The target is a GHMP kinase N-terminal domain-containing protein from Bacillota.

Target sequence: MYRVKVPATSANMGPGFDCMGVALDIYNTVAAEEIPEGLVIENHGRDAGLIGKDDSNLIYKAMKTVFEKVGYIPAGLKITSYNEIPVARGLGSSAASTAAGLILANAMTG

Starting antibody Fv, numbered sequentially along each chain: VH: EVQLVESGGGLVKPGGSLKLSCAASGFSFKKSAMSWVRQTPEKRLEWVAMIWFDGSLIYYPDSVKGRFTISRDNAKNTLYLQMSSLRSEDTAMYYCARHRYRKGFDYWGQGTLVTVSS VL: DIQMTQSPASQSASLGESVTITCLASQTIRDRLAWYQQKPGKSPQLLIYAADKLADGVPSRFSGSGSGTKFSFKISSLQAEDFVSYYCQQSRLAPLTFGGGTKLEIK

In silico complex, binder last:
């Protein structure tokens, strides 16, 4: 099992700062592990019901990008998230999910 | 009882094409990663393709890349291998196999023979 | 690509003896190593997975050990049905690769 904690960021810094984010003291914690078969996505905490449990999940998509580049096929995958970052509030929930997926898949593949 | 039954093998000339099928039963095929593995006349085992349960990740070794296409029909519980531009070194027994995390290939079919000869 | 070097290629032994087969990986595969048995005219069957775990229904005279790059497979108290072929396989990264095999022959 691999686990990562990723912070919220603020993209609301005005014109000219679109490439910058400020890390906030609000986090999502994401764990991933291989399982014998299938895909299991469990979302907990803030806005958990708004986060997809299927192939549209951003953590899952980011992980597949890494798997594809390194030639790694998990037989099955379980992703568990514990979220503090509100979805769609300009606090970087999508970026946090993408970062978590990349970090976790990189750790799983070495 | 897990069963994997390959079919579609036969004799084909170099440069020819052949499509293999593997009928699966006794497990949740739609949740399983699947592979084709071949065994040469010299008894060497060689993995030739893998497809993830939903078809979104597909891998080939360089020896068959561009010539072989793995696919699956989860509604029919069937795995396929489309082979084209066949060479004599593709002569082998072709097995369908289920991949499990840390278990390698835990179930294999009986194989279907492909002979590529002039 | 991860190369698997399996030795010996063949081994003679008598009933009741023990034998050890070795696989070396060209880079670490952690514990992602399986051992298969293949009887003549049959498909391979999984014996050992995750380097040291017995597959369901496999007799306890079969065992595996190792991690990283060096792995061993042992058969204790050889039975007549054990004189067949054995293969190791790494499942860490594609291309998935097999050892060259070991044919076990009765003396």
């Amino acid at each position: 099992m691999y686990r990562v904690k990723v912070p919220a960021t603020s993209a609301n810094m005005g014109p000219g700062f679109d490439c910058m984010g400020v890390a906030l003291d609000i986090y999502n914690t994401v764990a991933a592990e291989e399982i014998p078969e299938g895909l299991v996505i469990e979302n907990h905490g803030r806005d958990a019901g708004l986060i997809g449990k299927d192939d549209s999940n951003l953590i899952y998509k980011a992980m597949k990008t890494v798997f594809e580049k390194v030639g790694y096929i998990p037989a099955g995958l379980k992703i568990t998230s514990y979220n503090e970052i509100p979805v769609a509030r300009g606090l970087g929930s999508s970026a946090a999910s993408t970062a978590a997926g990349l970090i976790l898949a990189n750790a799983m593949t070495g | 009882e897990v069963q994997l039954v390959e079919s579609g093998g036969g004799l084909v000339k170099p440069g020819g094409s052949l499509k293999l099928s593997c009928a699966a039963s006794g497990f949740s095929f739609k949740k399983s990663a699947m592979s084709w593995v071949r065994q040469t006349p010299e008894k060497r085992l060689e993995w030739v393709a893998m497809i993830w349960f939903d078809g979104s990740l597909i891998y080939y070794p360089d020896s068959v890349k561009g010539r072989f296409t793995i696919s699956r029909d989860n509604a029919k519980n069937t795995l396929y291998l489309q082979m084209s531009s066949l060479r004599s070194e593709d002569t082998a027994m072709y097995y369908c196999a289920r991949h499990r995390y840390r278990k390698g290939f835990d179930y294999w079919g009986q194989g279907t023979l492909v002979t590529v000869s002039s | 690509d991860i190369q698997m070097t399996q030795s010996p290629a063949s081994q003679s032994a008598s009933l009741g003896e023990s034998v050890t087969i070795t696989c070396l990986a060209s880079q670490t595969i952690r514990d992602r190593l399986a051992w298969y048995q293949q009887k003549p005219g049959k498909s391979p069957q999984l014996l050992i997975y995750a380097a040291d775990k017995l597959a369901d229904g496999v007799p306890s005279r079969f065992s595996g050990s190792g991690s990283g790059t060096k792995f061993s497979f042992k058969i204790s108290s050889l039975q007549a049905e054990d004189f067949v072929s054995y293969y190791c396989q790494q499942s860490r990264l594609a291309p998935l690769t097999f050892g060259g095999g070991t044919k076990l022959e009765i003396k």

No experiment stands behind the structures or binding outcomes described here; all are computed predictions.

## Trial 1: heavy 101, light 93 and 96

Heavy Y101H, in CDR-H3, replaces a tyrosine resting against the target's Glu34. In CDR-L3, light L93R replaces a leucine on target Tyr72, and light L96F one with no lasting contact. Predicted affinity improves, and this design becomes the template for further swaps.

Heavy His101 hydrogen-bonds to Glu34 and also lies against Ile35. Light Arg93 meets target Val70 and bonds to the backbone of Thr109, while light Phe96 only grazes Gly71. The new hydrogen bonds plausibly help, though no swap can be credited alone.

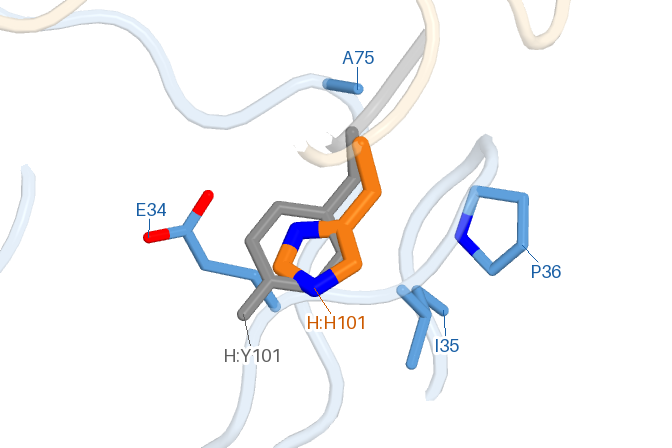
Heavy Y101H beside target Glu34 and Ile35, with the old side chain gray, the new one orange and target residues blue. Here and below, any dashes link polar atoms that lie close in one sampled model; the text follows the consensus of the predictions, so the two can differ.

## Trial 2: heavy 56 and light 93

Heavy S56Y enlarges a CDR-H2 serine that brushes target Tyr60 and Lys64, and light R93S removes the arginine reaching Val70 and Thr109. The modelled complex is likely looser than the template's, so neither is kept.

Heavy Tyr56 lies against Lys64 and hydrogen-bonds to target Glu68, but light Ser93 cannot reach Thr109. That loss may outweigh the gains, or tyrosine may be too bulky beside the target helix.

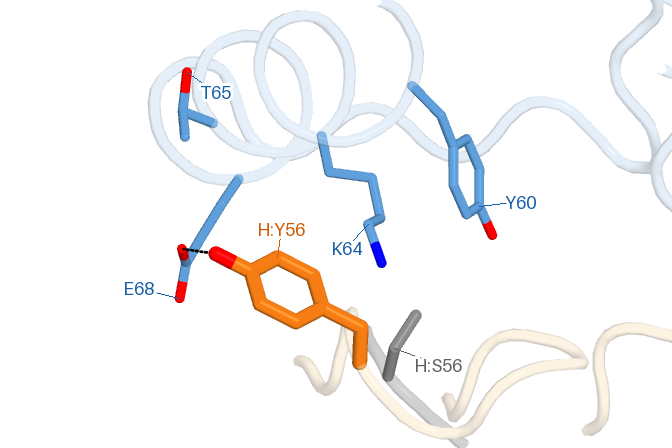
Heavy S56Y near target Tyr60, Lys64 and Glu68.

## Trial 3: heavy 99 and light 92

Heavy H99Y changes a CDR-H3 histidine touching target Ala75, while light R92L removes an arginine bonded to the Thr109 backbone. Following these swaps, the binder is predicted to hold the target more tightly, and both are carried forward.

Heavy Tyr99 retains Ala75, covers target Ile73 and hydrogen-bonds to its backbone; light Phe96 now meets Ile73 too. Light Leu92 only skims Tyr72, so better coverage of hydrophobic Ile73 is the likelier explanation.

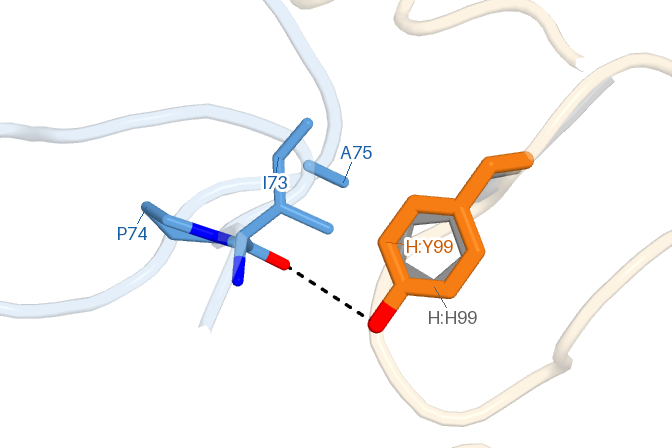
Heavy H99Y beside target Ile73, Pro74 and Ala75.

## Trial 4: heavy 54 and 56, light 92

Heavy D54V and S56R replace residues hydrogen-bonded to target Tyr60 and Lys64, respectively, and light L92G strips a side chain grazing Tyr72. With these in place, predicted binding is far weaker, and the template stands.

No reliable binding arrangement emerges, so the new contacts are unknown. Valine's side chain cannot hydrogen-bond, and arginine would put positive charge near Lys64; either could be costly.

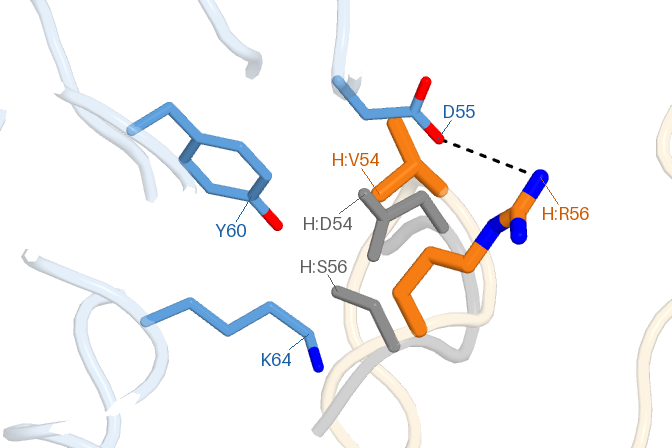
Heavy S56R and D54V with target Asp55, Tyr60 and Lys64.

## Trial 5: heavy 54 and light 32

Heavy D54N neutralizes the aspartate bonded to target Tyr60. Light R32V, in CDR-L1, removes a salt bridge to Glu34 and a hydrogen bond to Tyr72. Computed affinity rises, and both swaps enter the template.

Heavy Asn54 preserves the Tyr60 bond, light Val32 makes no lasting contact, and light Leu92 settles against Tyr72. A neutral amide may be easier to bury than a carboxylate, but the contacts do not clearly explain the gain.

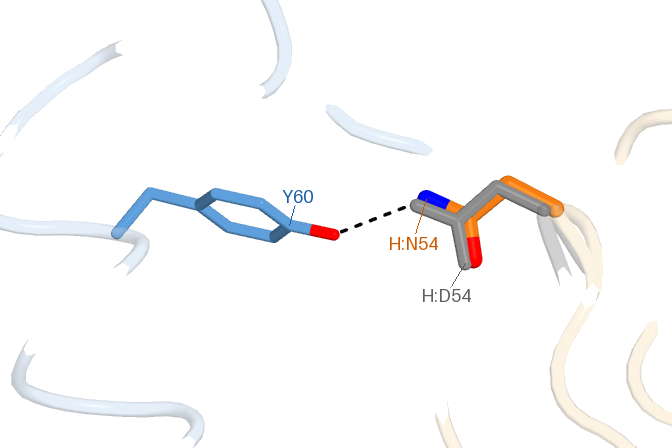
Heavy D54N beside target Tyr60.

## Trial 6: heavy 101 and light 92

Heavy H101R replaces the histidine on target Glu34 and Ile35, and light L92N the leucine on Tyr72. The resulting complex is predicted to be looser, leaving the template unchanged.

Heavy Arg101 forms a salt bridge with Glu34 but leaves Ile35 for Tyr72 and Ala75. Light Asn92 hardly meets Tyr72, and heavy Lys31 trades its backbone bond to target Gly38 for a salt bridge with Glu37. The added charge pairs apparently do not repay the lost fit.

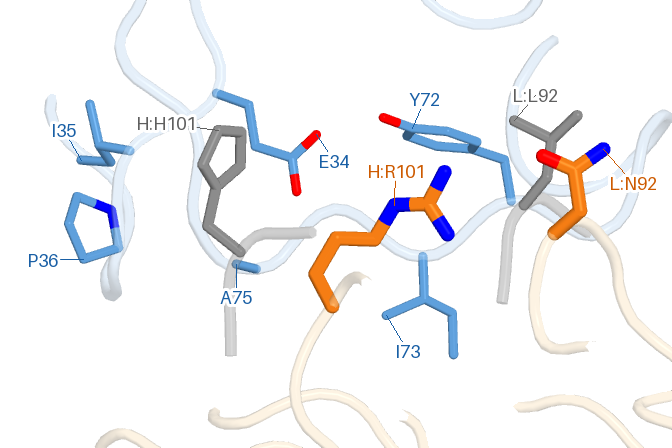
Heavy H101R and light L92N near target Glu34, Ile35, Tyr72 and Ala75.

## Trial 7: heavy 33

Heavy A33I enlarges a CDR-H1 alanine lying just within reach of target Ile73 and Ala75. The binder is expected to bind about as tightly as the template, and the swap is not adopted.

Heavy Ile33 presses against Ile73, but heavy Lys31 loses target Gly38 and heavy Trp52 loses Lys64, each finding other contacts. The gains and losses seem to cancel.

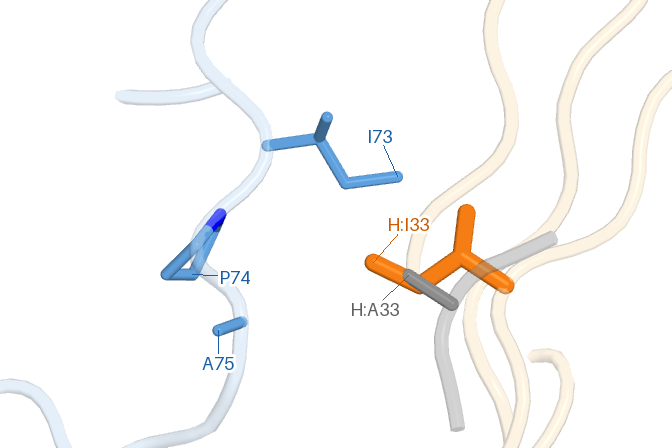
Heavy A33I beside target Ile73 and Ala75.

## Trial 8: heavy 99 and 101, light 93

Heavy Y99H reverts the tyrosine on target Ala75, heavy H101W replaces the histidine on Glu34 and Ile35, and light R93L removes the arginine bonded to Thr109. With all three, modelled binding is much weaker, and none is kept.

Heavy His99 only brushes Ile73. Heavy Trp101 contacts Glu34, Tyr72 and Ile73, and light Leu93 meets Val70 and Tyr72, but neither retains its predecessor's hydrogen bond. Hydrophobic bulk appears a poor substitute here.

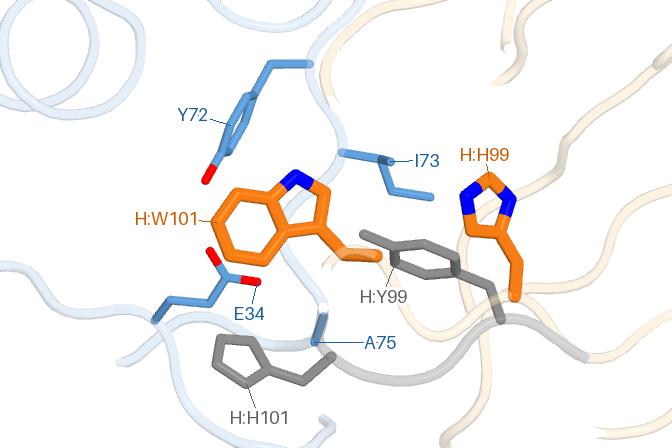
Heavy H101W and Y99H near target Glu34, Tyr72, Ile73 and Ala75, with the old binder laid onto the new pose.

## Trial 9: light 93 and 96

Light R93E reverses the charge of the residue bonded to target Thr109, and light F96T removes the ring on Ile73. Predicted affinity falls, so the template is retained.

Light Glu93 merely grazes Gly71, light Thr96 has no lasting contact, and light Arg30 loses its bond to the target's Met108 backbone. Glutamate cannot donate a hydrogen bond to a backbone carbonyl, and threonine is probably too short for Ile73.

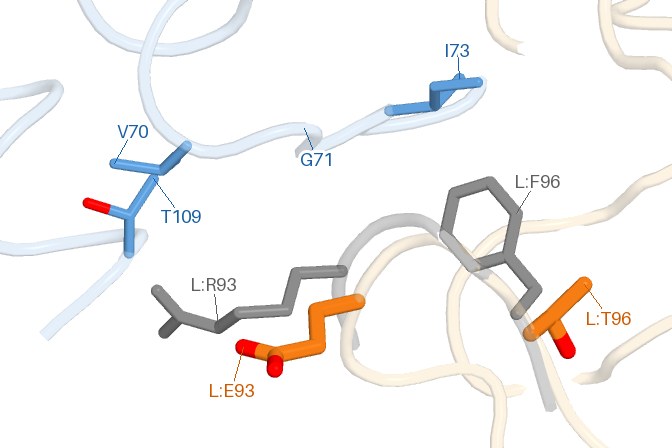
Light R93E and F96T near target Gly71, Ile73 and Thr109.

## Trial 10: heavy 103

Heavy K103T changes a CDR-H3 lysine with no persistent target contact. The modelled complex is likely tighter, and the swap joins the template.

Heavy Thr103 also stays clear of the target, while heavy His101 loses its packing against Glu34 and Ile35. The contacts do not account for this gain; an indirect effect on loop shape or charge is possible.

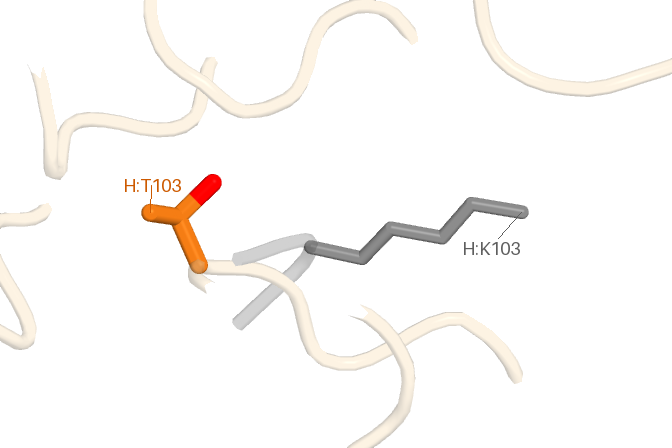
Heavy K103T, with no target residue close enough to be drawn.

## Trial 11: heavy 28, 32 and 99

Heavy S28G and S32G remove two CDR-H1 serines at the fringe of target Glu37, and heavy Y99R replaces the tyrosine on Ile73 and Ala75. Following these swaps, the binder is predicted to bind less tightly, and the template stays.

Both glycines remain marginal contacts. Heavy Arg99 pairs with Glu34 and bonds to the Ile73 backbone, but no longer packs against Ile73. Losing that cover, or making CDR-H1 more flexible, could explain the decline.

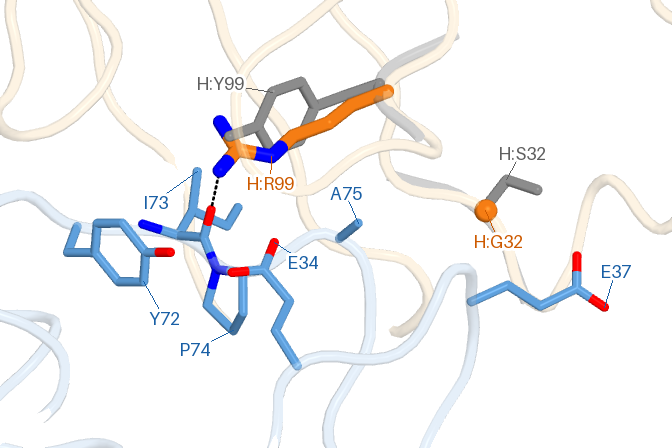
Heavy Y99R and S32G near target Glu34, Glu37, Ile73 and Ala75.

## Trial 12: heavy 53 and 100

Heavy F53Y adds a hydroxyl to the CDR-H2 ring on target Gly38 and Leu39. Heavy R100N replaces an arginine that lies along Pro36 and forms a salt bridge with Glu37. With this pair, computed binding is far weaker, and both are dropped.

Heavy Tyr53 scarcely reaches Leu39, and heavy Asn100 only skims Pro36 and Ala75. Asparagine lacks arginine's length and charge, so the lost grip on this target loop is a likely cause.

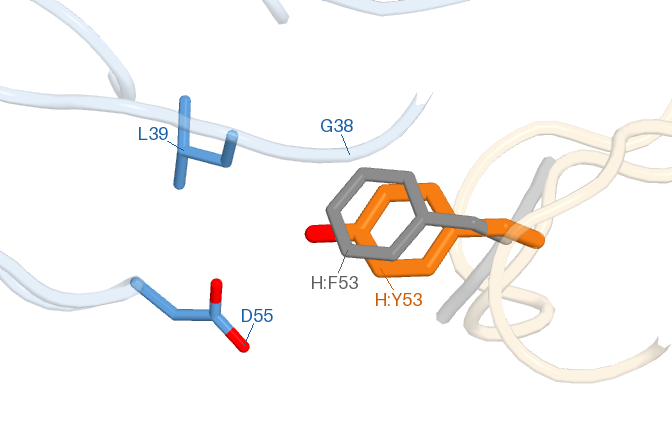
Heavy F53Y near target Gly38 and Leu39.

## Trial 13: heavy 56 and light 93

Heavy S56V replaces the serine that bonds to target Tyr60 and touches Lys64, and light R93F the arginine bonded to Thr109. Predicted affinity drops sharply, and the template is unchanged.

Heavy Val56 still touches Lys64, and light Phe93 lies against Val70 and Tyr72, but both hydrogen bonds vanish. Together with the earlier variants, this suggests that both sites favor their existing polar side chains.

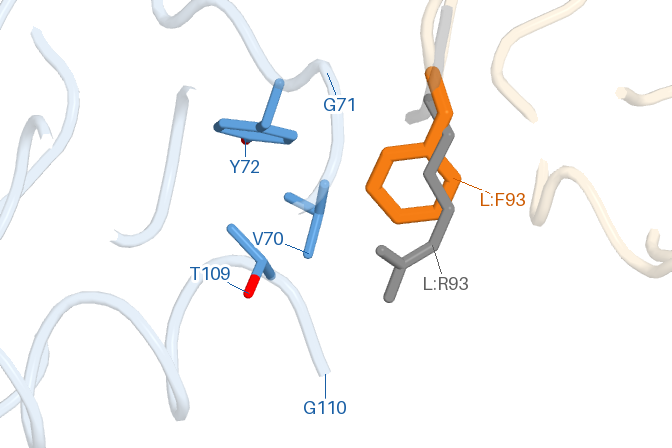
Light R93F near target Val70, Tyr72 and Thr109.

## Trial 14: heavy 102 and light 32

Heavy R102P replaces a CDR-H3 arginine brushing target Glu34, while light V32R restores arginine where valine has no lasting contact. The complex is predicted to be tighter, and this design becomes the template.

Light Arg32 regains its salt bridge to Glu34 and its bond to Tyr72. Heavy Pro102 stays off the target but may stiffen the loop, as neighboring His101 recovers Glu34 and Ile35 and gains a backbone bond with Pro36. In hindsight, the gain in trial 5 may owe more to heavy D54N than to removing light Arg32.

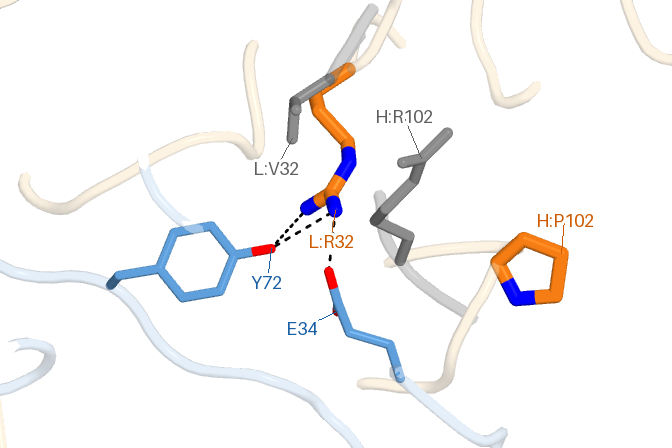
Light V32R and heavy R102P with target Glu34 and Tyr72.

## Trial 15: heavy 53 and 57

Heavy F53Y again alters the ring on target Gly38 and Leu39, now alongside heavy L57M, which replaces a leucine against Lys64, Phe67 and Glu68. The binder is expected to bind about as tightly as the template, which is retained.

Both new residues preserve those contacts, and heavy Met57 adds target Pro74. Heavy Trp52, however, exchanges packing on Lys64, Pro74 and Leu77 for contacts with Leu39 and Ala75, perhaps an even trade. Since heavy Tyr53 is tolerated here, R100N is the likelier source of the loss in trial 12.

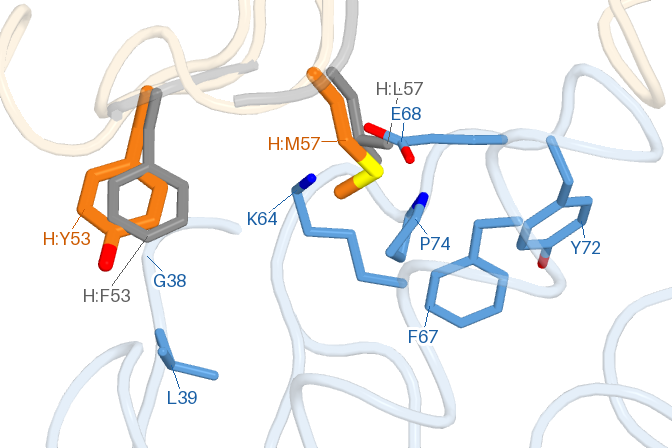
Heavy L57M and F53Y near target Gly38, Leu39, Lys64, Phe67, Glu68 and Pro74.

## The final design and the target's preferences

The best design comes from trial 14 and is predicted to bind far more tightly than the starting antibody, with a confidently modelled interface. It carries heavy D54N, H99Y, Y101H, R102P and K103T, and light R92L, L93R and L96F.

Final sequence: VH: EVQLVESGGGLVKPGGSLKLSCAASGFSFKKSAMSWVRQTPEKRLEWVAMIWFNGSLIYYPDSVKGRFTISRDNAKNTLYLQMSSLRSEDTAMYYCARYRHPTGFDYWGQGTLVTVSS VL: DIQMTQSPASQSASLGESVTITCLASQTIRDRLAWYQQKPGKSPQLLIYAADKLADGVPSRFSGSGSGTKFSFKISSLQAEDFVSYYCQQSLRAPFTFGGGTKLEIK

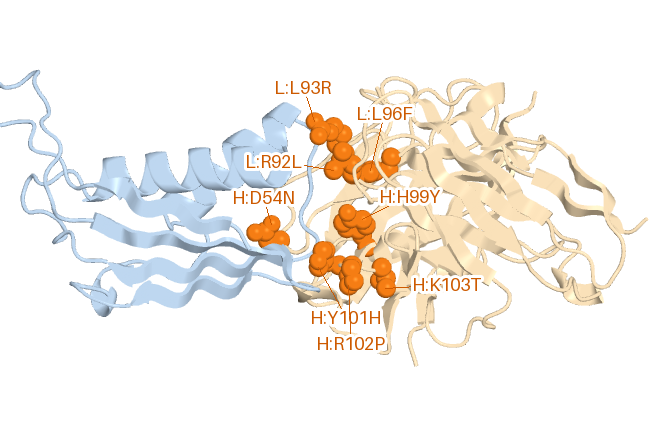
The final complex, with the target pale blue, the binder pale orange and side chains that differ from the start as orange spheres.

The predictions favor hydrophobic, largely aromatic cover for the target's loop around Ile73, supplied by heavy Met50, Trp52 and Tyr99 and light Phe96. Heavy Tyr59 and light Ala94 bond to that loop's backbone, although neither is varied here. The target helix bearing Tyr60 and Lys64 suits small polar partners, heavy Asn54 and Ser56, beside leucine or methionine at heavy 57. Target Gly38 and Leu39 take an aromatic ring at heavy 53.

Around the edge, the models favor arginines at light 32 for target Glu34, heavy 100 for Glu37 and light 93 for the Thr109 backbone, with a compact histidine at heavy 101 along Glu34 to Pro36. Heavy 102 and 103 do well as uncharged residues off the interface. Although most swaps are tested in combination, the predictions argue against replacing heavy Ser56, heavy Arg100 or light Arg93, against exposing target Ile73, and against gaining a salt bridge at heavy 99 or 101 at the expense of fit.